Mutating a minibinder against an Alcanivorax phosphate-binding protein

The target is a phosphate ABC transporter substrate-binding protein from Alcanivorax, or possibly one domain of it. Its binding site combines a largely hydrophobic helical patch with loops that carry both nonpolar and charged side chains.

Target sequence: MIMKKWIISLLLTLSATLHAEPVVVVSASSELTMLTQDEVRQLFNGLTRRASGVALKPLDLPAQSAERTGFYQRVMGKSAEQMKSYWARMIFTGRGMPPREVSSDREMVMLVGSNRNFIGYVDETKVSPQLKVVYRP

The binder has 68 residues and meets the site with two helices. Its starting sequence: SVEDFKRKYKNFQKRKRKQLRRLYRELKAAKGDKERREDLRNDRDDAKFEMKSYRDLFVDFLKKAAAQ

Predicted structure:
Amino acid sequence: MIMKKWIISLLLTLSATLHAEPVVVVSASSELTMLTQDEVRQLFNGLTRRASGVALKPLDLPAQSAERTGFYQRVMGKSAEQMKSYWARMIFTGRGMPPREVSSDREMVMLVGSNRNFIGYVDETKVSPQLKVVYRP
Amino acid sequence: SVEDFKRKYKNFQKRKRKQLRRLYRELKAAKGDKERREDLRNDRDDAKFEMKSYRDLFVDFLKKAAAQ
């Protein structure tokens, strides 16, 4: 009986470590080095268009993507439903519009890597030499 | 209200259509300027996504109103 409790606890710990961690990325050619969580949240909530003097346009992965769900949960502290409600209020009140959706993680890497003014996110395992990580949860 | 949202939606669509027509003209005028054209294409794609986002919200609102 005691051994079963330990095994279940170990399995739950392993499951938590199997999830890919989202990282926030910009072009490797960007002058940015690091952002705080609050700076990331302000950008992706549409509350600012700049960080450290750099103009940045946030990009989103597709709405059904597990990477997007993980990004919002881990970095933004919000569910997909909470973000949908947030943007509904922002749109209704004329206070902002959501980040543009790209078609895939491959397109996220390509667009962010080729334009210093894009900011995005990918699973850490998908970071490539054309990207620079500016925030890790 | 439904009527207030319809007015906001129509005004938003009108502004975005004007913005897209302007971006098309600017793209034609920027032939040969690779960096300027890239910026204009990004602005166009942003405007298109904003129109989609607002339309999707408006359609969802109308569906909820019709289901009452």

Every structure and binding outcome here is predicted by computation rather than measured. Mutations are always in the binder, and each mutant is made from and compared with the current lead, the best design so far, beginning with the starting sequence.

Problem 1. E50, on binder helix 2, rests against target M97. Does the E50N mutant hold on to the target more tightly?

Solution. Seemingly not; its predicted grip stays similar, and the current lead stands. N50 still meets target M97, and binder N42 adds a backbone hydrogen bond to target R100. The negative charge at position 50 appears dispensable.

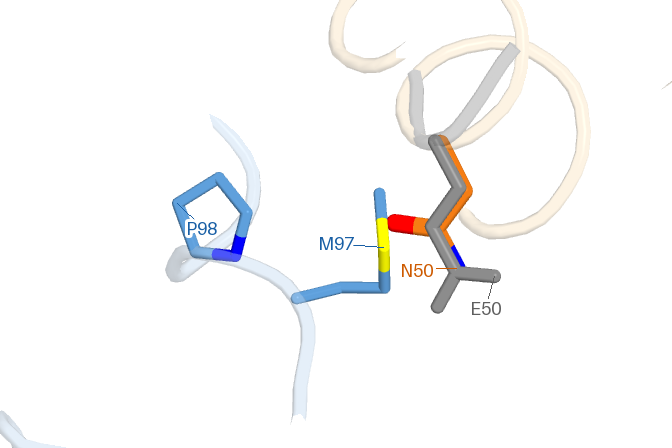
E50N beside target M97 and P98, with the old side chain gray, the new one orange and target residues blue. Here and below, any dashes link polar atoms that lie close in one sampled model; the text follows the consensus of the predictions, so the two can differ.

Problem 2. F5, on binder helix 1, lies against target F92, while D60, on helix 2, just grazes target K84. Is F5L with D60I a gain-of-affinity pair?

Solution. No, it sharply reduces predicted affinity and is discarded. No reliable bound arrangement emerges, so there are no contacts to explain the loss, and neither mutation can be singled out.

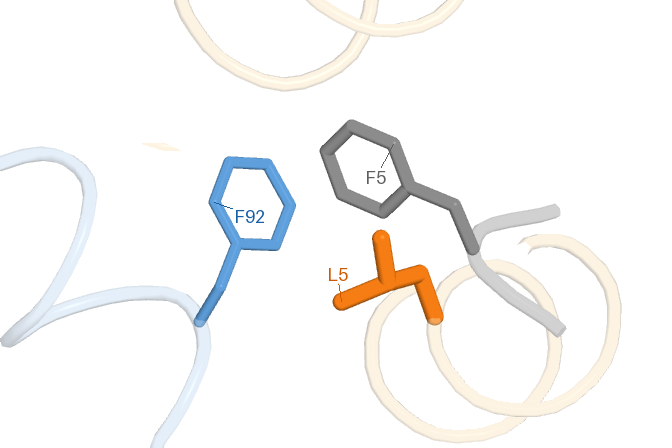
F5L beside target F92.

Problem 3. On binder helix 2, E38 brushes target S114 and N115, and D46 forms salt bridges with target K57 and R100. Does the E38A, D46L mutant lose affinity?

Solution. Yes, much of the predicted affinity is lost, and neither mutation is kept. The binder's position becomes uncertain. Leucine cannot pair with positive charges, which makes D46L the likelier cause, though E38A may contribute.

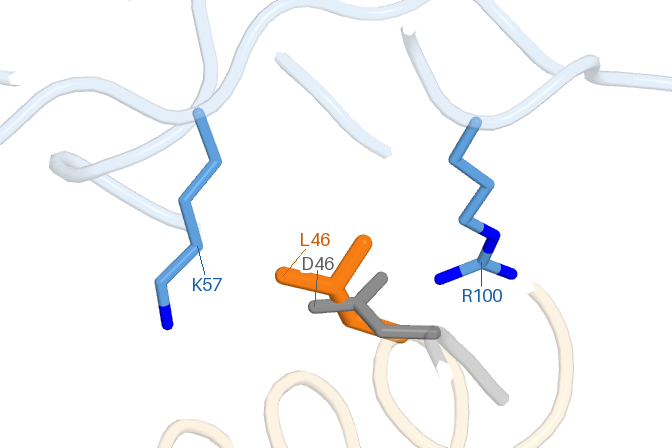
D46L beside target K57 and R100.

Problem 4. On binder helix 2, F49 covers the target loop of P98, P99, R100 and E101, and Y54 touches target I91. Does F49N with Y54L weaken or strengthen the association?

Solution. It greatly weakens the modelled association, leaving no trustworthy complex, and is dropped. Losing both rings probably removes much of the packing surface, but their shares cannot be separated.

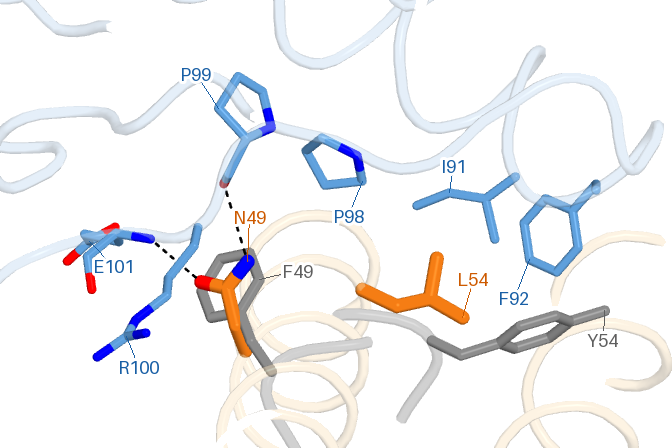
F49N and Y54L with target I91, F92 and P98 to E101.

Problem 5. F12, on binder helix 1, leans on target M97. Is F12I expected to increase affinity?

Solution. No; a large decrease is expected, so F12 stays. The mutant has no dependable placement on the target. Methionine packs well against aromatic rings, and the smaller, branched isoleucine may fail to reach it.

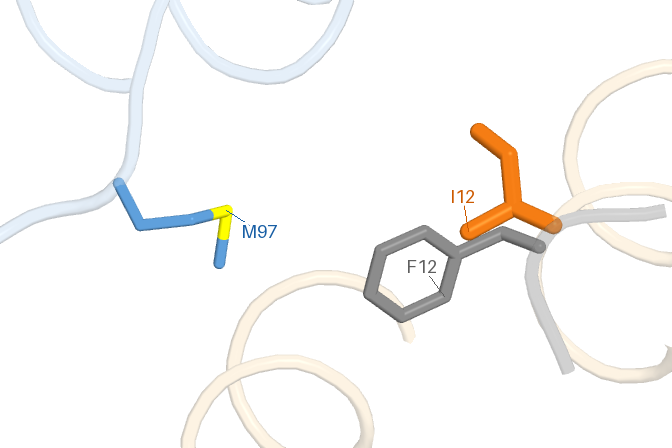
F12I beside target M97.

Problem 6. Binder F5 contacts another phenylalanine, target F92. Is F5Q bad news for binding?

Solution. No, good news: predicted binding rises, and this mutant becomes the current lead. Q5 still touches target F92, which binder Y54 and F61 now reach as well. A slender, flexible glutamine may leave room for those rings to close in.

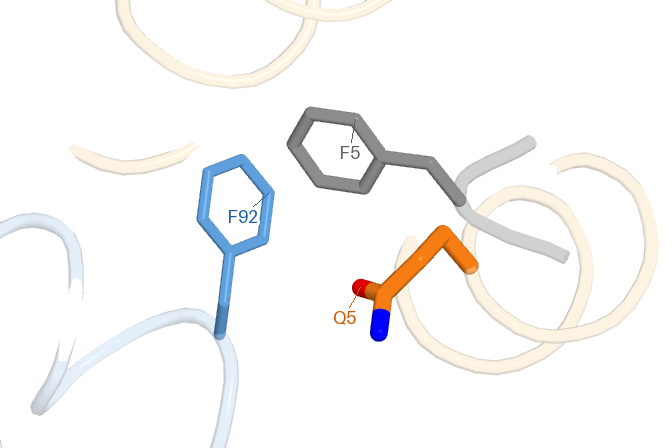
F5Q beside target F92.

Problem 7. Binder F12 meets target M97, and binder F49 spans target P98 to E101. Does the F12I, F49D mutant hold on more tightly?

Solution. Seemingly not; its computed grip loosens drastically, and it is set aside. No convincing complex forms. F12I was already damaging alone, and F49D probably adds to the harm by stripping another ring from the same target loop.

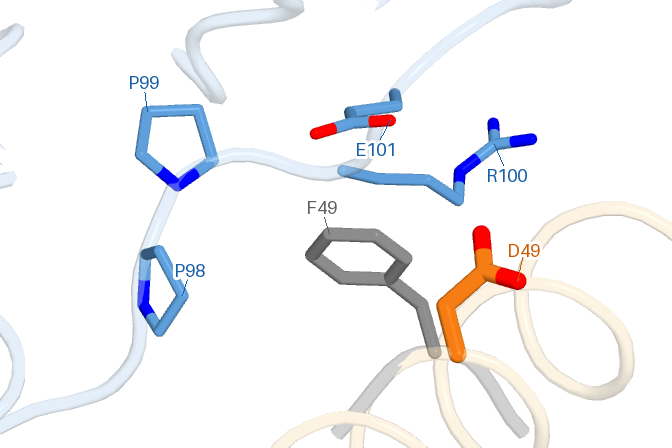
F49D, laid onto the earlier design's pose, with target P98 to E101.

Problem 8. D45, on binder helix 2, lies against target R100 and forms a salt bridge with it. Is D45E a gain-of-affinity substitution?

Solution. Yes, predicted affinity improves, and D45E joins F5Q in the current lead. E45 lies along target R100 without the salt bridge, while binder N42 gains a hydrogen bond to that arginine. The longer side chain may let the arginine settle more favorably, though the contacts do not fully explain the gain.

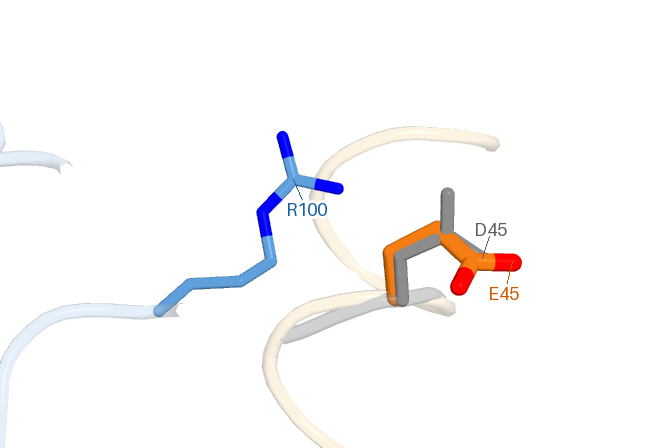
D45E beside target R100.

Problem 9. Binder E45 touches target R100, part of the loop that binder F49 covers. Does the E45D, F49S mutant lose affinity?

Solution. Yes, predicted affinity is lost, and the current lead stands. D45 regains its salt bridge, but binder N42 loses its hydrogen bond to target R100, the only residue S49 reaches. Binder L57 picks up target K84 and W87. Undoing a helpful mutation and uncovering the loop could both contribute.

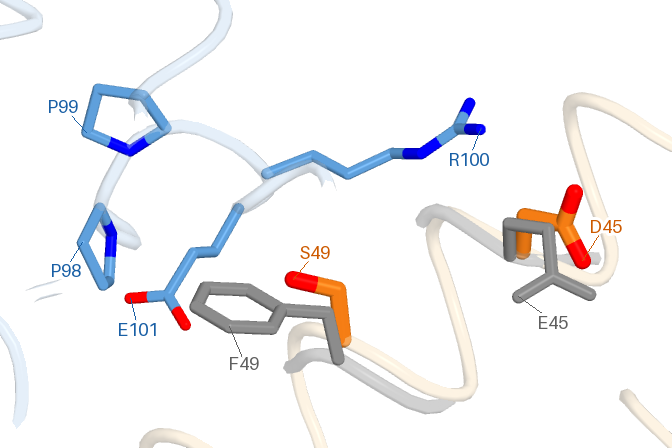
F49S and E45D with target P98 to E101.

Problem 10. Binder E45 sits against target R100, and binder Y54 against target I91 and F92. Does E45W with Y54L weaken or strengthen the association?

Solution. It severely weakens the predicted association and is not kept. The binding geometry is unresolved. Tryptophan may crowd the arginine, or leucine may underfill the tyrosine's space. Both mutants containing Y54L have fared badly, but neither isolates it.

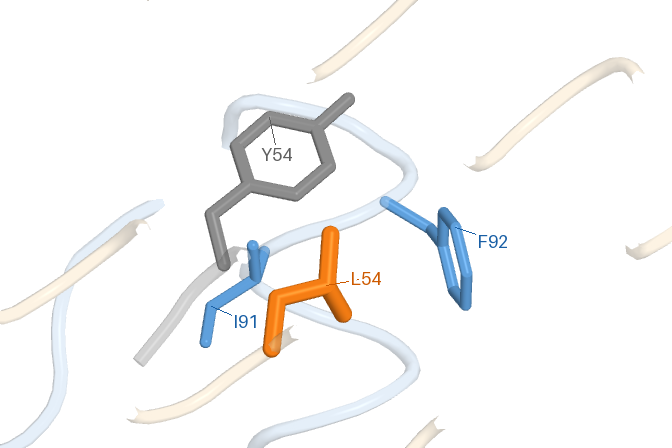
Y54L beside target I91 and F92.

Problem 11. The ring of binder F49 stretches across target P98 to E101. Is F49T expected to increase affinity?

Solution. No; a steep decrease is expected, and F49 is retained. The binder cannot be placed reliably, and this time position 49 alone is responsible. Threonine probably offers too little surface for the loop, and it is also less suited to a helix.

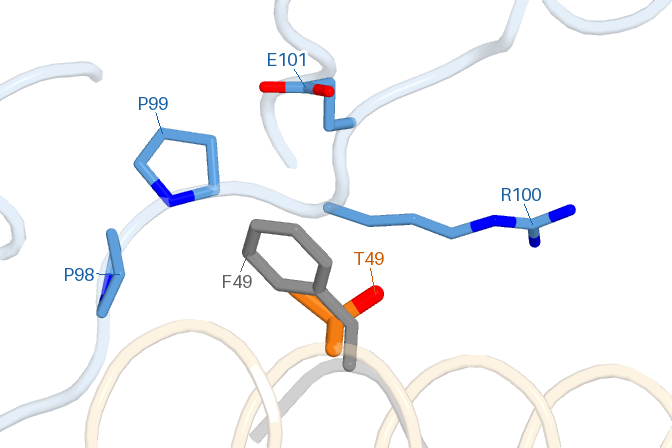
F49T beside target P98 to E101.

Problem 12. Binder E38 has no consistent partner in the current lead, while L57, farther along helix 2, touches target A88, I91 and F92. Is E38K with L57F bad news for binding?

Solution. No, modelled binding rises, and both mutations enter the current lead. K38 donates a hydrogen bond to the backbone of target S114, and F57 nestles against target K84, W87, A88 and I91. Binder N42 gives up its hydrogen bond to target R100. The gain could come from fuller coverage of the helical patch, the new polar anchor or both.

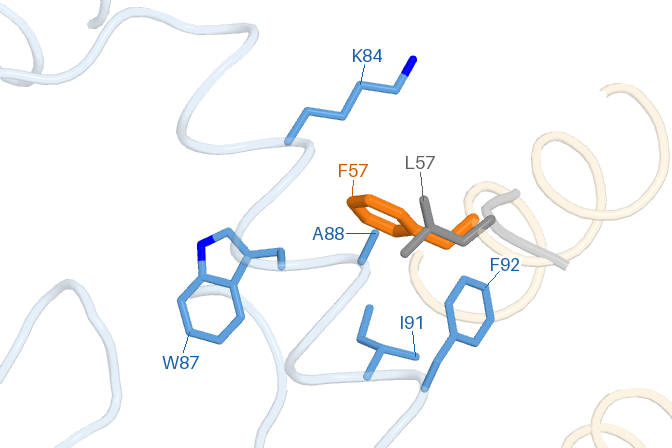
L57F with target K84, W87, A88, I91 and F92.

Problem 13. N42, on binder helix 2, contacts target F118. Does the N42M mutant hold on more tightly?

Solution. Seemingly not; its predicted grip loosens, so N42 stays. M42 also contacts target F118, so the contacts leave the loss unexplained. A compact polar residue may suit a spot so close to target R100.

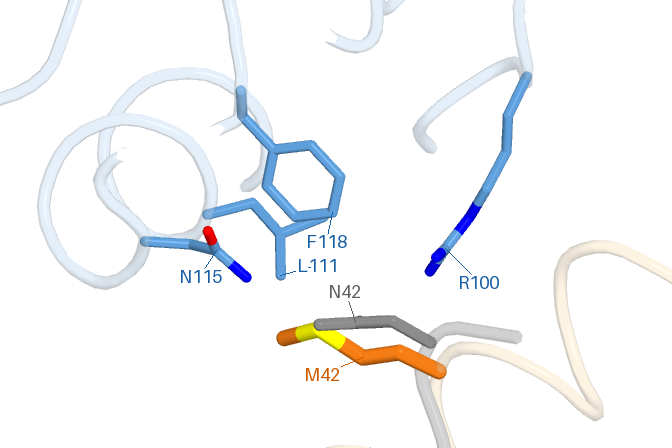
N42M with target R100, L111, N115 and F118.

Problem 14. Binder F49 still lies over target P98 to E101. Is F49D, on its own, a gain-of-affinity substitution?

Solution. No, it greatly reduces computed affinity and is discarded. No credible bound structure results. Although target R100 offers a positive charge nearby, this position seems to need a broad packing surface, consistent with the asparagine, serine and threonine mutants.

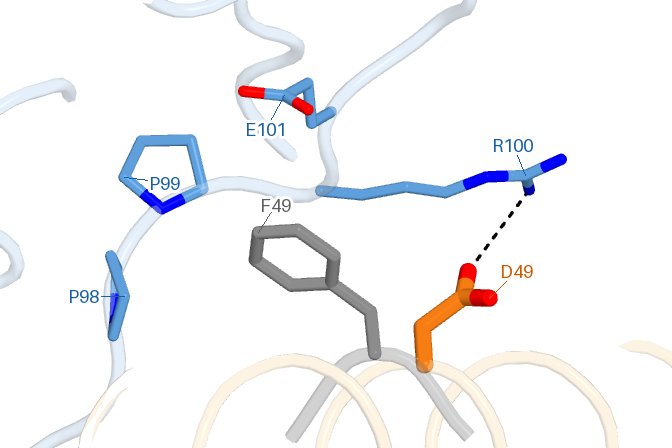
F49D beside target P98 to E101.

Problem 15. Binder D46 pairs with target K57 and R100, and binder E50 touches target M97. Does the D46E, E50N mutant lose affinity?

Solution. No, it gains predicted affinity and becomes the current lead. E46 keeps only the salt bridge to target K57, N50 stays against target M97, and binder Y54 loses touch with target F92. Since E50N alone was neutral, the longer acid may be what helps, perhaps by meeting the lysine at a better angle. That earlier comparison used a different background, however, so the credit is uncertain.

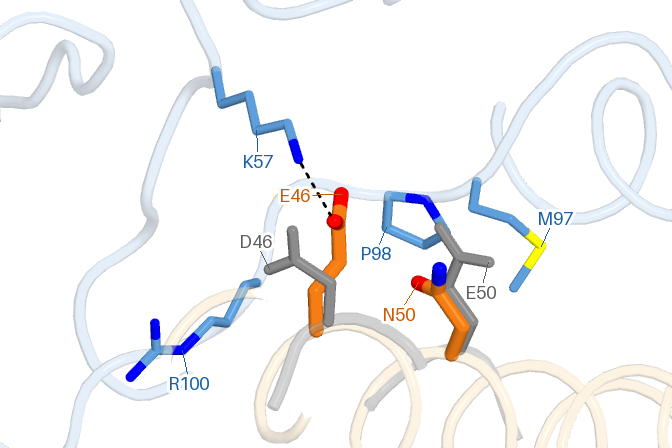
D46E and E50N with target K57, M97, P98 and R100.

Problem 16. Binder E46 forms a salt bridge with target K57, and binder F57 sits among target K84, W87, A88 and I91. Does E46L with F57Y weaken or strengthen the association?

Solution. It greatly weakens the predicted association, and the current lead stands. No well-defined complex remains. Leucine cannot form the salt bridge, as in the earlier D46L mutant, while tyrosine may push a hydroxyl into a mostly nonpolar patch. Either could be responsible.

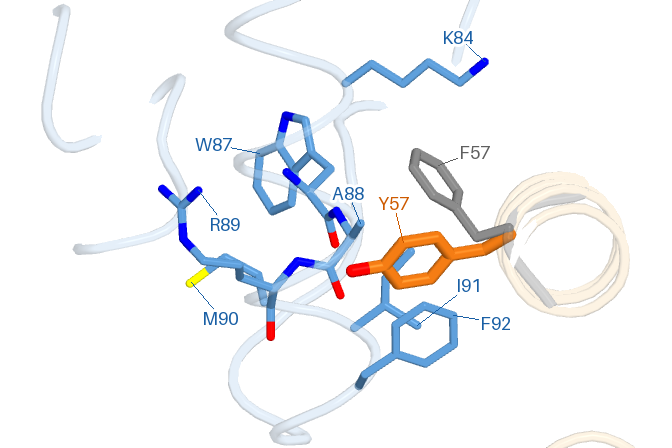
F57Y, laid onto the earlier design's pose, with target K84 and W87 to F92.

The best design overall is the mutant from Problem 15, carrying F5Q, E38K, D45E, D46E, E50N and L57F. It is predicted to bind far better than the start, and its interface is modelled with confidence.

Final sequence: SVEDQKRKYKNFQKRKRKQLRRLYRELKAAKGDKERRKDLRNDREEAKFNMKSYRDFFVDFLKKAAAQ

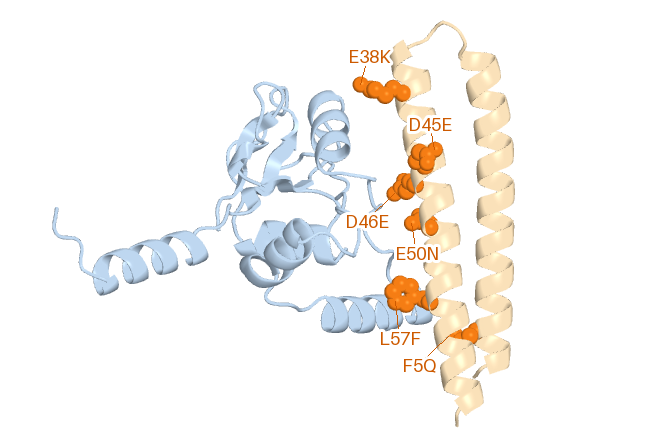
The whole final complex, with the target pale blue, the binder pale orange and side chains that differ from the start as orange spheres.

Against this target, the predictions favor a binder with aromatic side chains over the loop and the helical patch. The clearest cases are binder F12 on target M97 and binder F49 on target P99 to E101, both supported by single mutations. Binder Y54 near target I91 and M97, and binder F57 on the helical patch, also look favorable, though their evidence comes from paired mutations. Size is not always an advantage: at binder position 5, glutamine is preferred to phenylalanine, and in the final model it hydrogen bonds to the backbone of target F92 while binder F61 packs against that residue.

Around these rings, the predictions favor polar binder residues: glutamate at 45 along target R100, acids at 43 and 46 facing target K57, asparagine at 42 beside target F118, and possibly lysine at 38 reaching target S114. Position 43 is supported by its contact alone, and position 50 accepts glutamate or asparagine. The predictions argue against small polar or acidic residues at 49, isoleucine at 12 and methionine at 42, and, less certainly, against leucine at 46 or 54.